Target, a Sel1 repeat family protein from Alphaproteobacteria: MLYGSKSGLDTEESVVYNFNQLERRAKDLIKAGRSADAIKIYLFMADGDQSLDGGYLGERLGICYEAIGDLHAAKYWYGRAVEENPDVRLASAEARVRLGEVSIHDIVDLAGK

Starting design, an 88-residue minibinder: PSLKEKLEKVAERIKEEFGEKVKVKVEFDEKKNLWKIFINFPGSKGLIVVKVKKGIIIVGVKMKGGFPNEEESDKKNNKIIKILKELL

Computed backbone of the complex, before any changes:
Amino acid sequence: MLYGSKSGLDTEESVVYNFNQLERRAKDLIKAGRSADAIKIYLFMADGDQSLDGGYLGERLGICYEAIGDLHAAKYWYGRAVEENPDVRLASAEARVRLGEVSIHDIVDLAGK
Amino acid sequence: PSLKEKLEKVAERIKEEFGEKVKVKVEFDEKKNLWKIFINFPGSKGLIVVKVKKGIIIVGVKMKGGFPNEEESDKKNNKIIKILKELL
């Protein structure tokens, strides 16, 4: 990192990443129960691709955030995945419904309380 | 040369590197404000995403459908990355 950016603010430079390699690392981190670290990798790749790779990166982020218990972030990222590619991101759509089922009690509480 | 001209040259070099069966298309995504290079190999696809952030050209290279052939995908990625580093 520092080597590729040593006077980077003052020069025209490029940094090239192998996203397949980064993703393999992220998947290994998830398998090791380190989804928080995998999030860092996926956020980096998502920052470089606003389409979220046809929503794929949003789906992976949703899975990771769900794994660490941040269900609000998980719902957000699953939603972004569906928004980008609703015909393909069916698992993200299902996950949003599942997480919405957790929120059903909140909806009932608002109406009854 | 402009970023567009550099990326068109990258596309030409990819065609030269991988041969006549490979189709390469450079596209600017106006809604996402980034460049994409689509690479259609026989049996697989590559994608290059290019953005400029704080004056730095950030490039991501990925091969789609390559898990059964990770070694082959890595070889293709390495050649593409070499071309990118040479021209960008």

The site comprises a target strand (Glu13 to Asn18), the helical residues Phe19, Asn20, Arg24, Phe44 and Met45, and an acidic loop (Asp47 to Asp53). The binder's fourth strand pairs with the target strand, its second helix lies alongside, and several of its lysines face the loop. All structures here are computed, and every statement about binding comes from a prediction of the interface, not a measurement.

The first step, K62Q, replaces a fourth-strand lysine that rests against target Phe19 and forms a salt bridge with target Asp53. The modelled interaction gets stronger, and this variant becomes the parent sequence. Glutamine keeps the Phe19 contact, so a charge seems unnecessary here, although the contacts do not explain the gain.

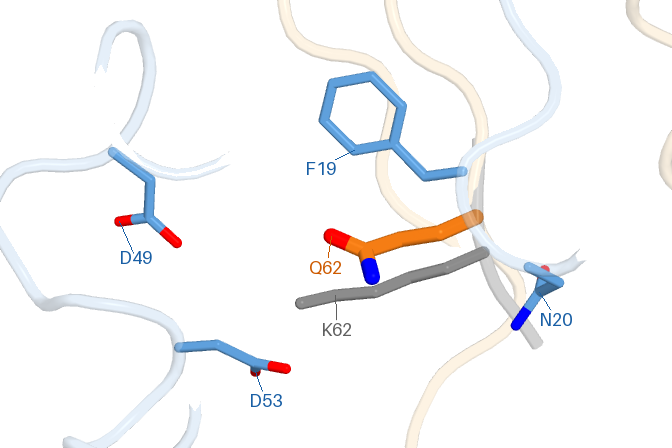
K62Q, with the old side chain in gray, the new one in orange, and target Phe19, Asn20, Asp49 and Asp53 in blue. These views use one predicted model apiece and draw its polar contacts as dashes; only those that persist from model to model count as bonds in the text.

Step 2 combines I56G, at a strand residue that grazes target Glu13 and Val15, with K85R, at a helix residue lying against target Val16. Predicted affinity falls sharply. Arg85 still reaches Val16, but Gly56 loses touch with the target, and binder Ile57 loses its backbone hydrogen bond to target Glu13. Either mutation could have frayed the strand pairing.

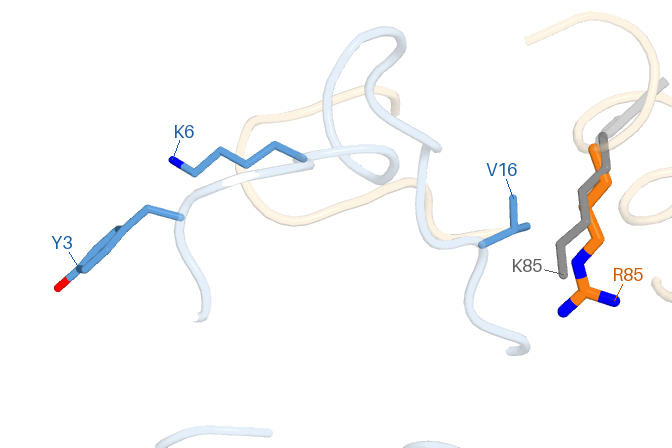
K85R near target Tyr3, Lys6 and Val16.

In step 3, V61I alters a residue whose backbone pairs with target Tyr17 and Phe19, and D74E lengthens a salt-bridge partner of target Arg24. The modelled interaction weakens. Both contacts survive and Glu74 adds a hydrogen bond to target Asn18, but binder Asn77 no longer packs against Asn18. The longer side chains may crowd this junction of strand and helix.

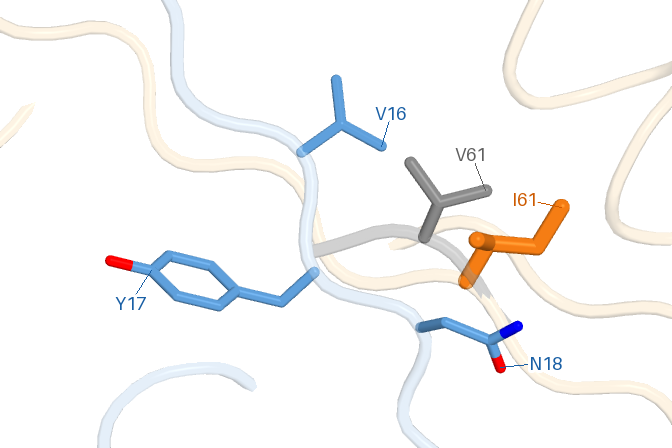
V61I beside target Val16, Tyr17 and Asn18.

Step 4 revisits that strand position with V61F and adds K6R, at a first-helix lysine salt-bridged to target Glu12. A large fall in predicted affinity follows. Arg6 makes no lasting contact, the binder moves, and its Asn77 again loses packing with target Asn18. The backbone bonds of Phe61 persist, so its bulk or the lost salt bridge is the likelier cause.

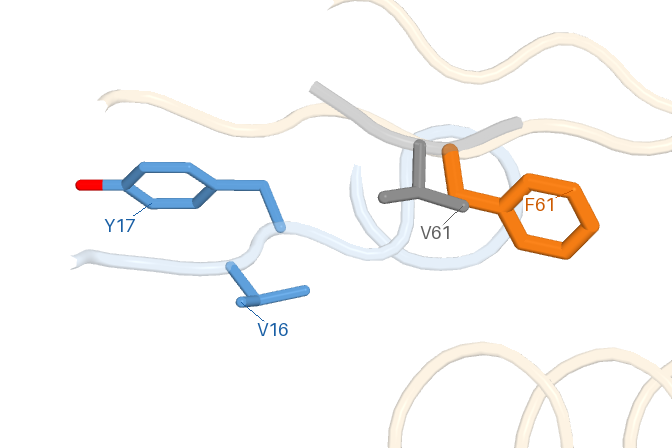
V61F with target Val16 and Tyr17.

Step 5 pairs V61M, at the same strand position, with I57T, where isoleucine touches target Glu12 and Ser14 and pairs with Glu13 and Val15. Predicted affinity falls. Thr57 keeps the backbone bonds but gives up Glu12. Three larger residues at binder position 61 have now coincided with lost packing between binder Asn77 and target Asn18, suggesting limited room, though none is tested alone.

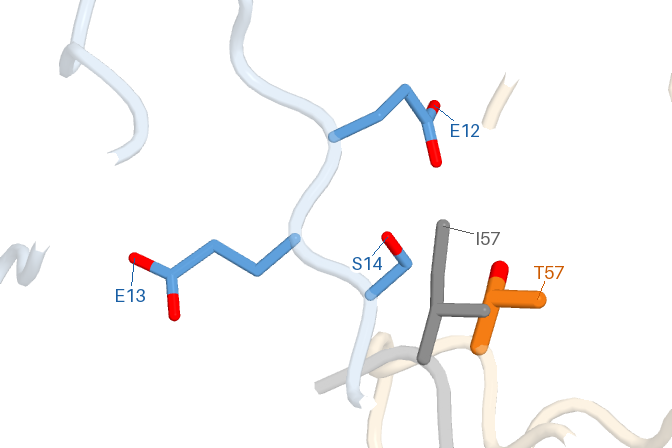
I57T opposite target Glu12, Glu13 and Ser14.

Step 6 introduces K36R, at a second-strand lysine that only brushes target Asp49, together with I56G, which removes the side chain grazing target Glu13 and Val15. The modelled interaction gets stronger, and both mutations enter the parent sequence. The binder repositions, with Arg36 hydrogen-bonding to the backbone of target Gly48 and lying against Gln50. Binder Leu47 now meets target Asp49, and binder Gly55 pairs with target Glu13, while salt bridges to target Asp47 and Asp53 are lost. Arginine's reach and glycine's flexibility may both help.

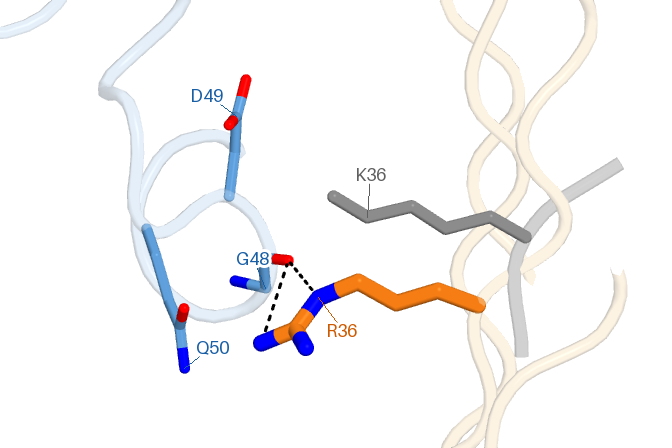
K36R beside target Gly48, Asp49 and Gln50.

In step 7, V49I enlarges a third-strand residue touching target Gly48, while L84V shortens a helix residue against target Val16. The modelled interaction becomes weaker. Both contacts remain, but binder Asn77 loses its packing with target Asn18. The smaller valine may seat the helix less well, although the two effects are not separated.

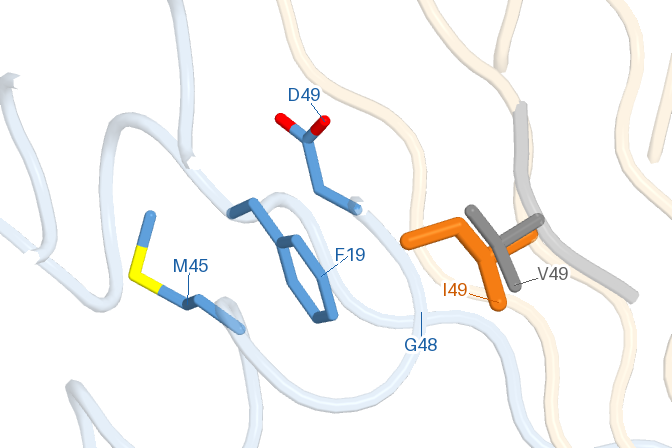
V49I near target Phe19, Met45, Gly48 and Asp49.

Step 8 changes two helix residues: E70A removes a glutamate that packs and salt-bridges with target Arg24, and L84I reshapes the leucine against target Val16. Predicted affinity drops steeply. Ala70 merely skims target Asn20, Ile84 hardly reaches Val16, and the binder shifts. The helix has probably lost support at both ends.

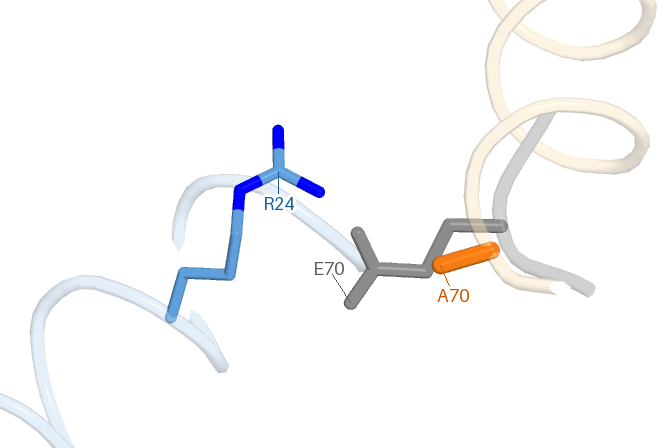
E70A and target Arg24.

Step 9 applies L47R to the third-strand leucine against target Asp49, and D74Y to the other partner of target Arg24. The modelled interaction is much weaker. Tyr74 lies against target Asn18, Asn20 and Gln21 in an altered pose, while Arg47 finds no stable partner despite the acidic loop. The new packing apparently cannot offset the lost salt bridge and leucine contact.

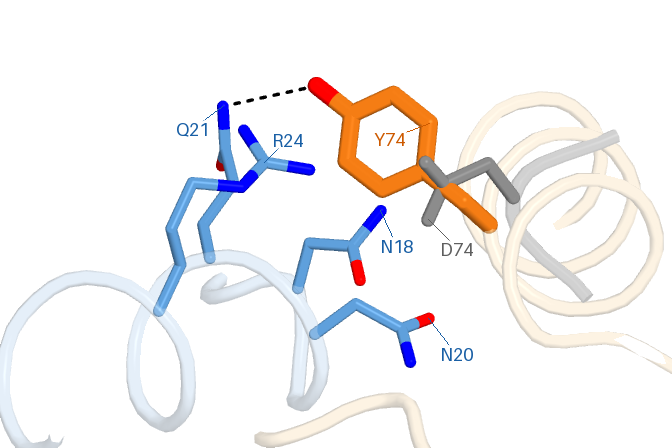
D74Y with target Asn18, Asn20, Gln21 and Arg24.

Step 10 is I57P alone, at the residue whose backbone bonds to target Glu13 and Val15. Predicted affinity falls by a wide margin. Pro57 keeps the Val15 bond, but both it and binder Gly55 lose their bonds to Glu13. Proline has no amide hydrogen to donate, which probably unzips this end of the pairing.

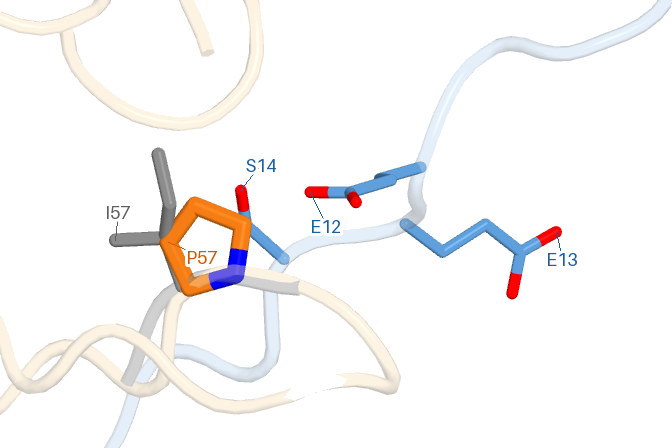
I57P facing target Glu12, Glu13 and Ser14.

In step 11, L88F replaces the binder's last residue, which lightly touches target Ser14. The modelled interaction weakens greatly. Phe88 makes no sustained contact, and the binder moves, breaking the bonds from its Lys32 and Arg36 to the target loop's backbone. The ring may disturb the binder's own packing, but the contacts leave the cause open.

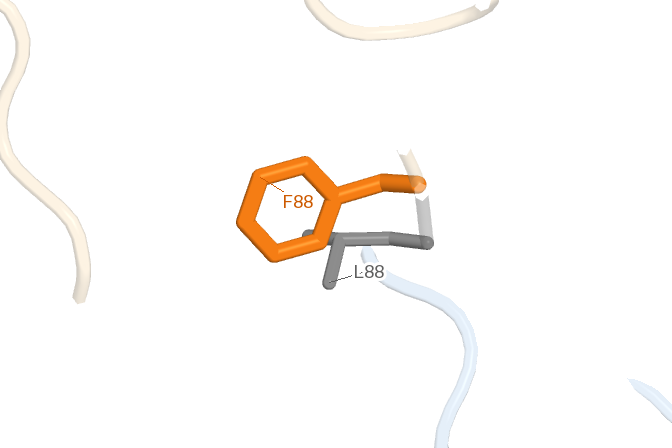
Close-up of L88F, with no target residue near enough to draw.

Step 12 tests K85R by itself, at the lysine lying against target Val16. Predicted affinity falls a long way. Arg85 gains a hydrogen bond to the Val16 backbone, but the binder shifts and loses the same loop bonds as in step 11. The new bond may favor a poorer pose, and this mutation plausibly accounts for the loss in step 2.

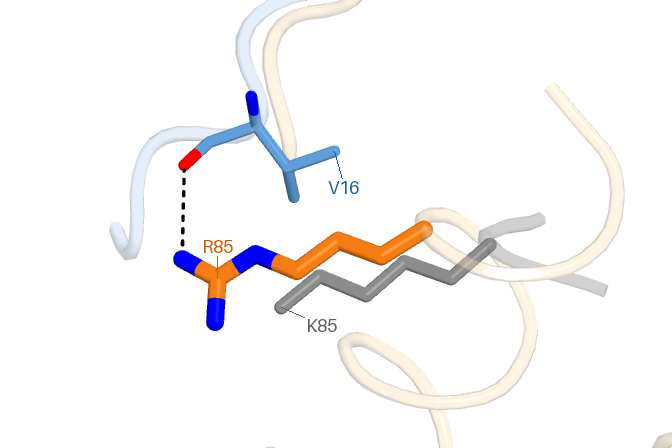
K85R against target Val16.

Step 13 combines V49I, at the valine touching target Gly48, with F67H, at a loop residue with no regular target contact. Predicted affinity rises, and both mutations join the parent sequence. Ile49 now covers target Asp49 as well as Gly48, and binder Lys51 packs against target Asp47, while His67 stays off the interface. A closer fit to the loop is a plausible reason and casts suspicion on L84V in step 7, but an indirect effect of His67 cannot be excluded.

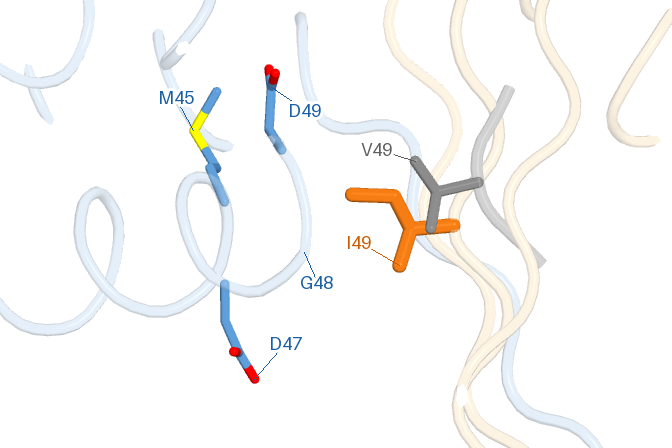
V49I beside target Met45, Asp47, Gly48 and Asp49.

Step 14, L34S, changes a second-strand leucine at the fringe of target Gly48. The modelled interaction gets far weaker. Ser34 does not engage the target, the pose changes, and binder Lys32, Arg36 and Leu47 each lose a contact with the target loop. The leucine may hold these neighbors in place.

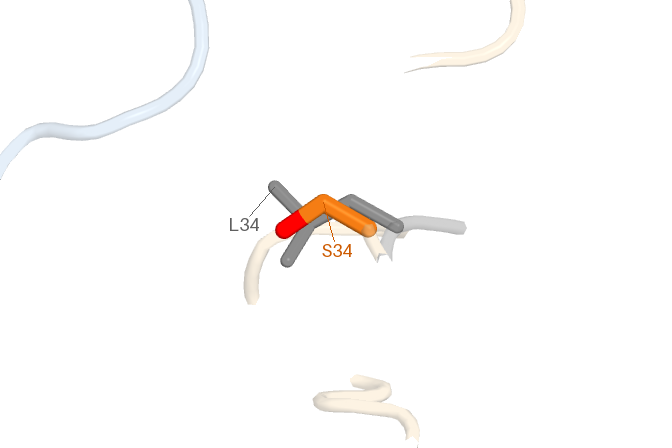
L34S, with the old binder laid onto the new pose and no target residue near enough to draw.

Step 15 installs two lysines: I57K at the paired strand residue touching target Ser14, and E70K at the glutamate bridged to target Arg24. The fall in predicted affinity is large. Lys57 reaches target Glu12 but loses the backbone bond to Glu13, and Lys70 puts a positive charge beside Arg24. Repulsion and poorer pairing probably both contribute.

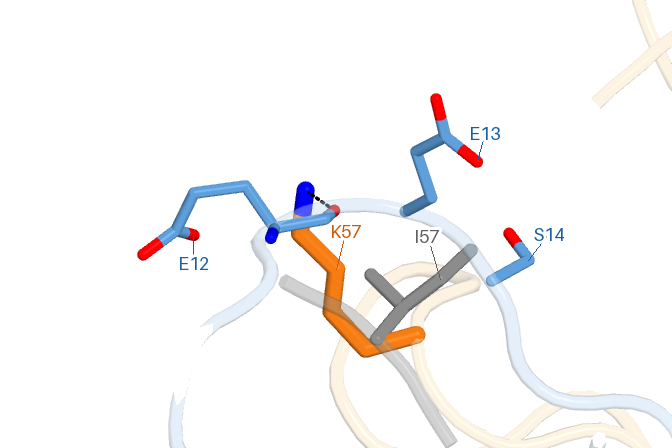
I57K with target Glu12, Glu13 and Ser14.

In step 16, S73G removes a helix side chain in faint contact with target Asn20. Predicted affinity falls. That contact disappears with no other change at the interface, and glycine may also loosen the helix between the two acidic partners of target Arg24.

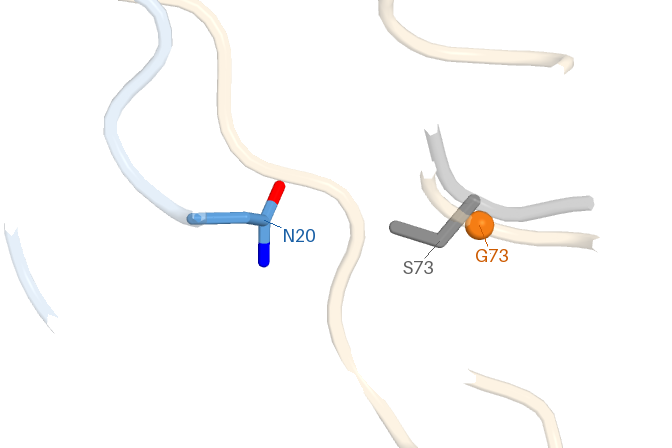
S73G near target Asn20.

Step 17 joins E27D, in the first strand and without a consistent target contact, to K64F, at a lysine that salt-bridges target Asp49 and rests on Asp53. The modelled interaction weakens markedly. Neither new residue holds the target, and binder Lys32 and Arg36 lose loop contacts. Removing a positive charge from beside the acidic loop is the more likely cause.

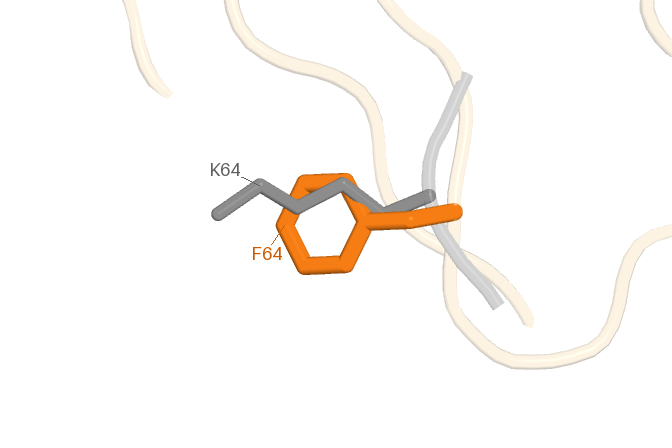
K64F, with the old binder laid onto the new pose and no target residue near enough to draw.

Step 18 makes E70Y, at the glutamate paired with target Arg24, and I81K, at a helix residue against target Val16 and Asn18. Predicted affinity is much lower. Both new residues still touch those partners, but tyrosine cannot form the salt bridge and lysine brings charge to a nonpolar contact. Either could explain the loss.

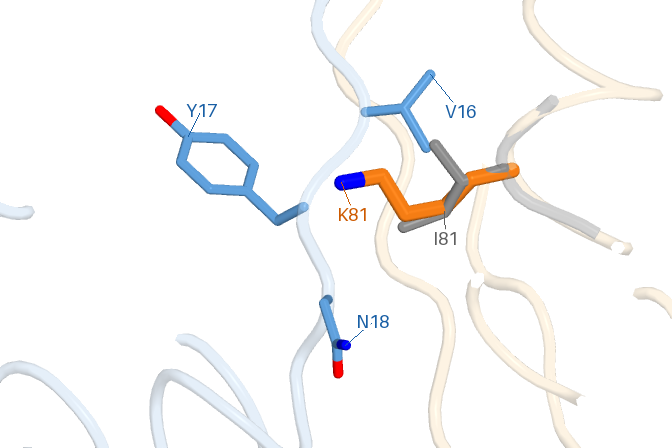
I81K beside target Val16, Tyr17 and Asn18.

The best design is the parent sequence from step 13, carrying K36R, V49I, I56G, K62Q and F67H. Its interface is confidently predicted, and its modelled interaction is far stronger than the starting design's.

Final sequence: PSLKEKLEKVAERIKEEFGEKVKVKVEFDEKKNLWRIFINFPGSKGLIIVKVKKGGIIVGVQMKGGHPNEEESDKKNNKIIKILKELL

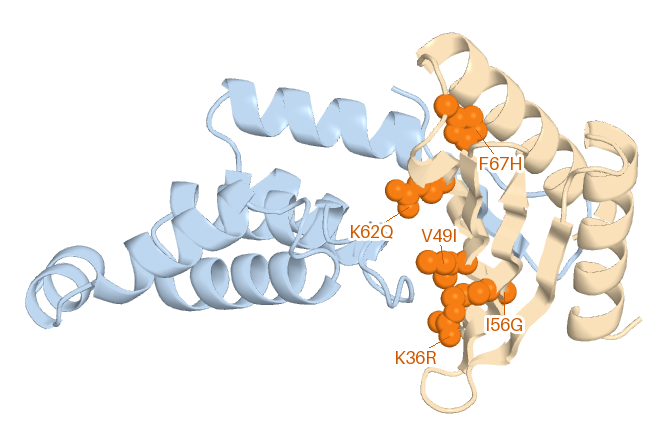
The final complex, with the target pale blue, the binder pale orange, and side chains that differ from the start as orange spheres.

The predictions favor a binder whose Ile57, Val59 and Val61 pair by their backbones with the target strand from Glu13 to Phe19, with no proline at 57 and probably nothing larger than valine at 61. On the binder helix, they favor Ile81, Leu84 and Lys85 over target Val16, Asn77 against target Asn18 and Asn20, and acidic residues at 70 and 74 for target Arg24. The target's acidic loop is best matched by a mixture of basic binder residues (Lys32, Arg36, Lys51, Lys64) and aliphatic ones (Leu47, Ile49), with neutral glutamine preferred to lysine at 62. Several of these preferences rest on paired mutations and remain tentative. Single mutations argue against arginine at 85 and against replacing the peripheral binder residues Leu34, Ser73 and Leu88 with serine, glycine and phenylalanine, respectively.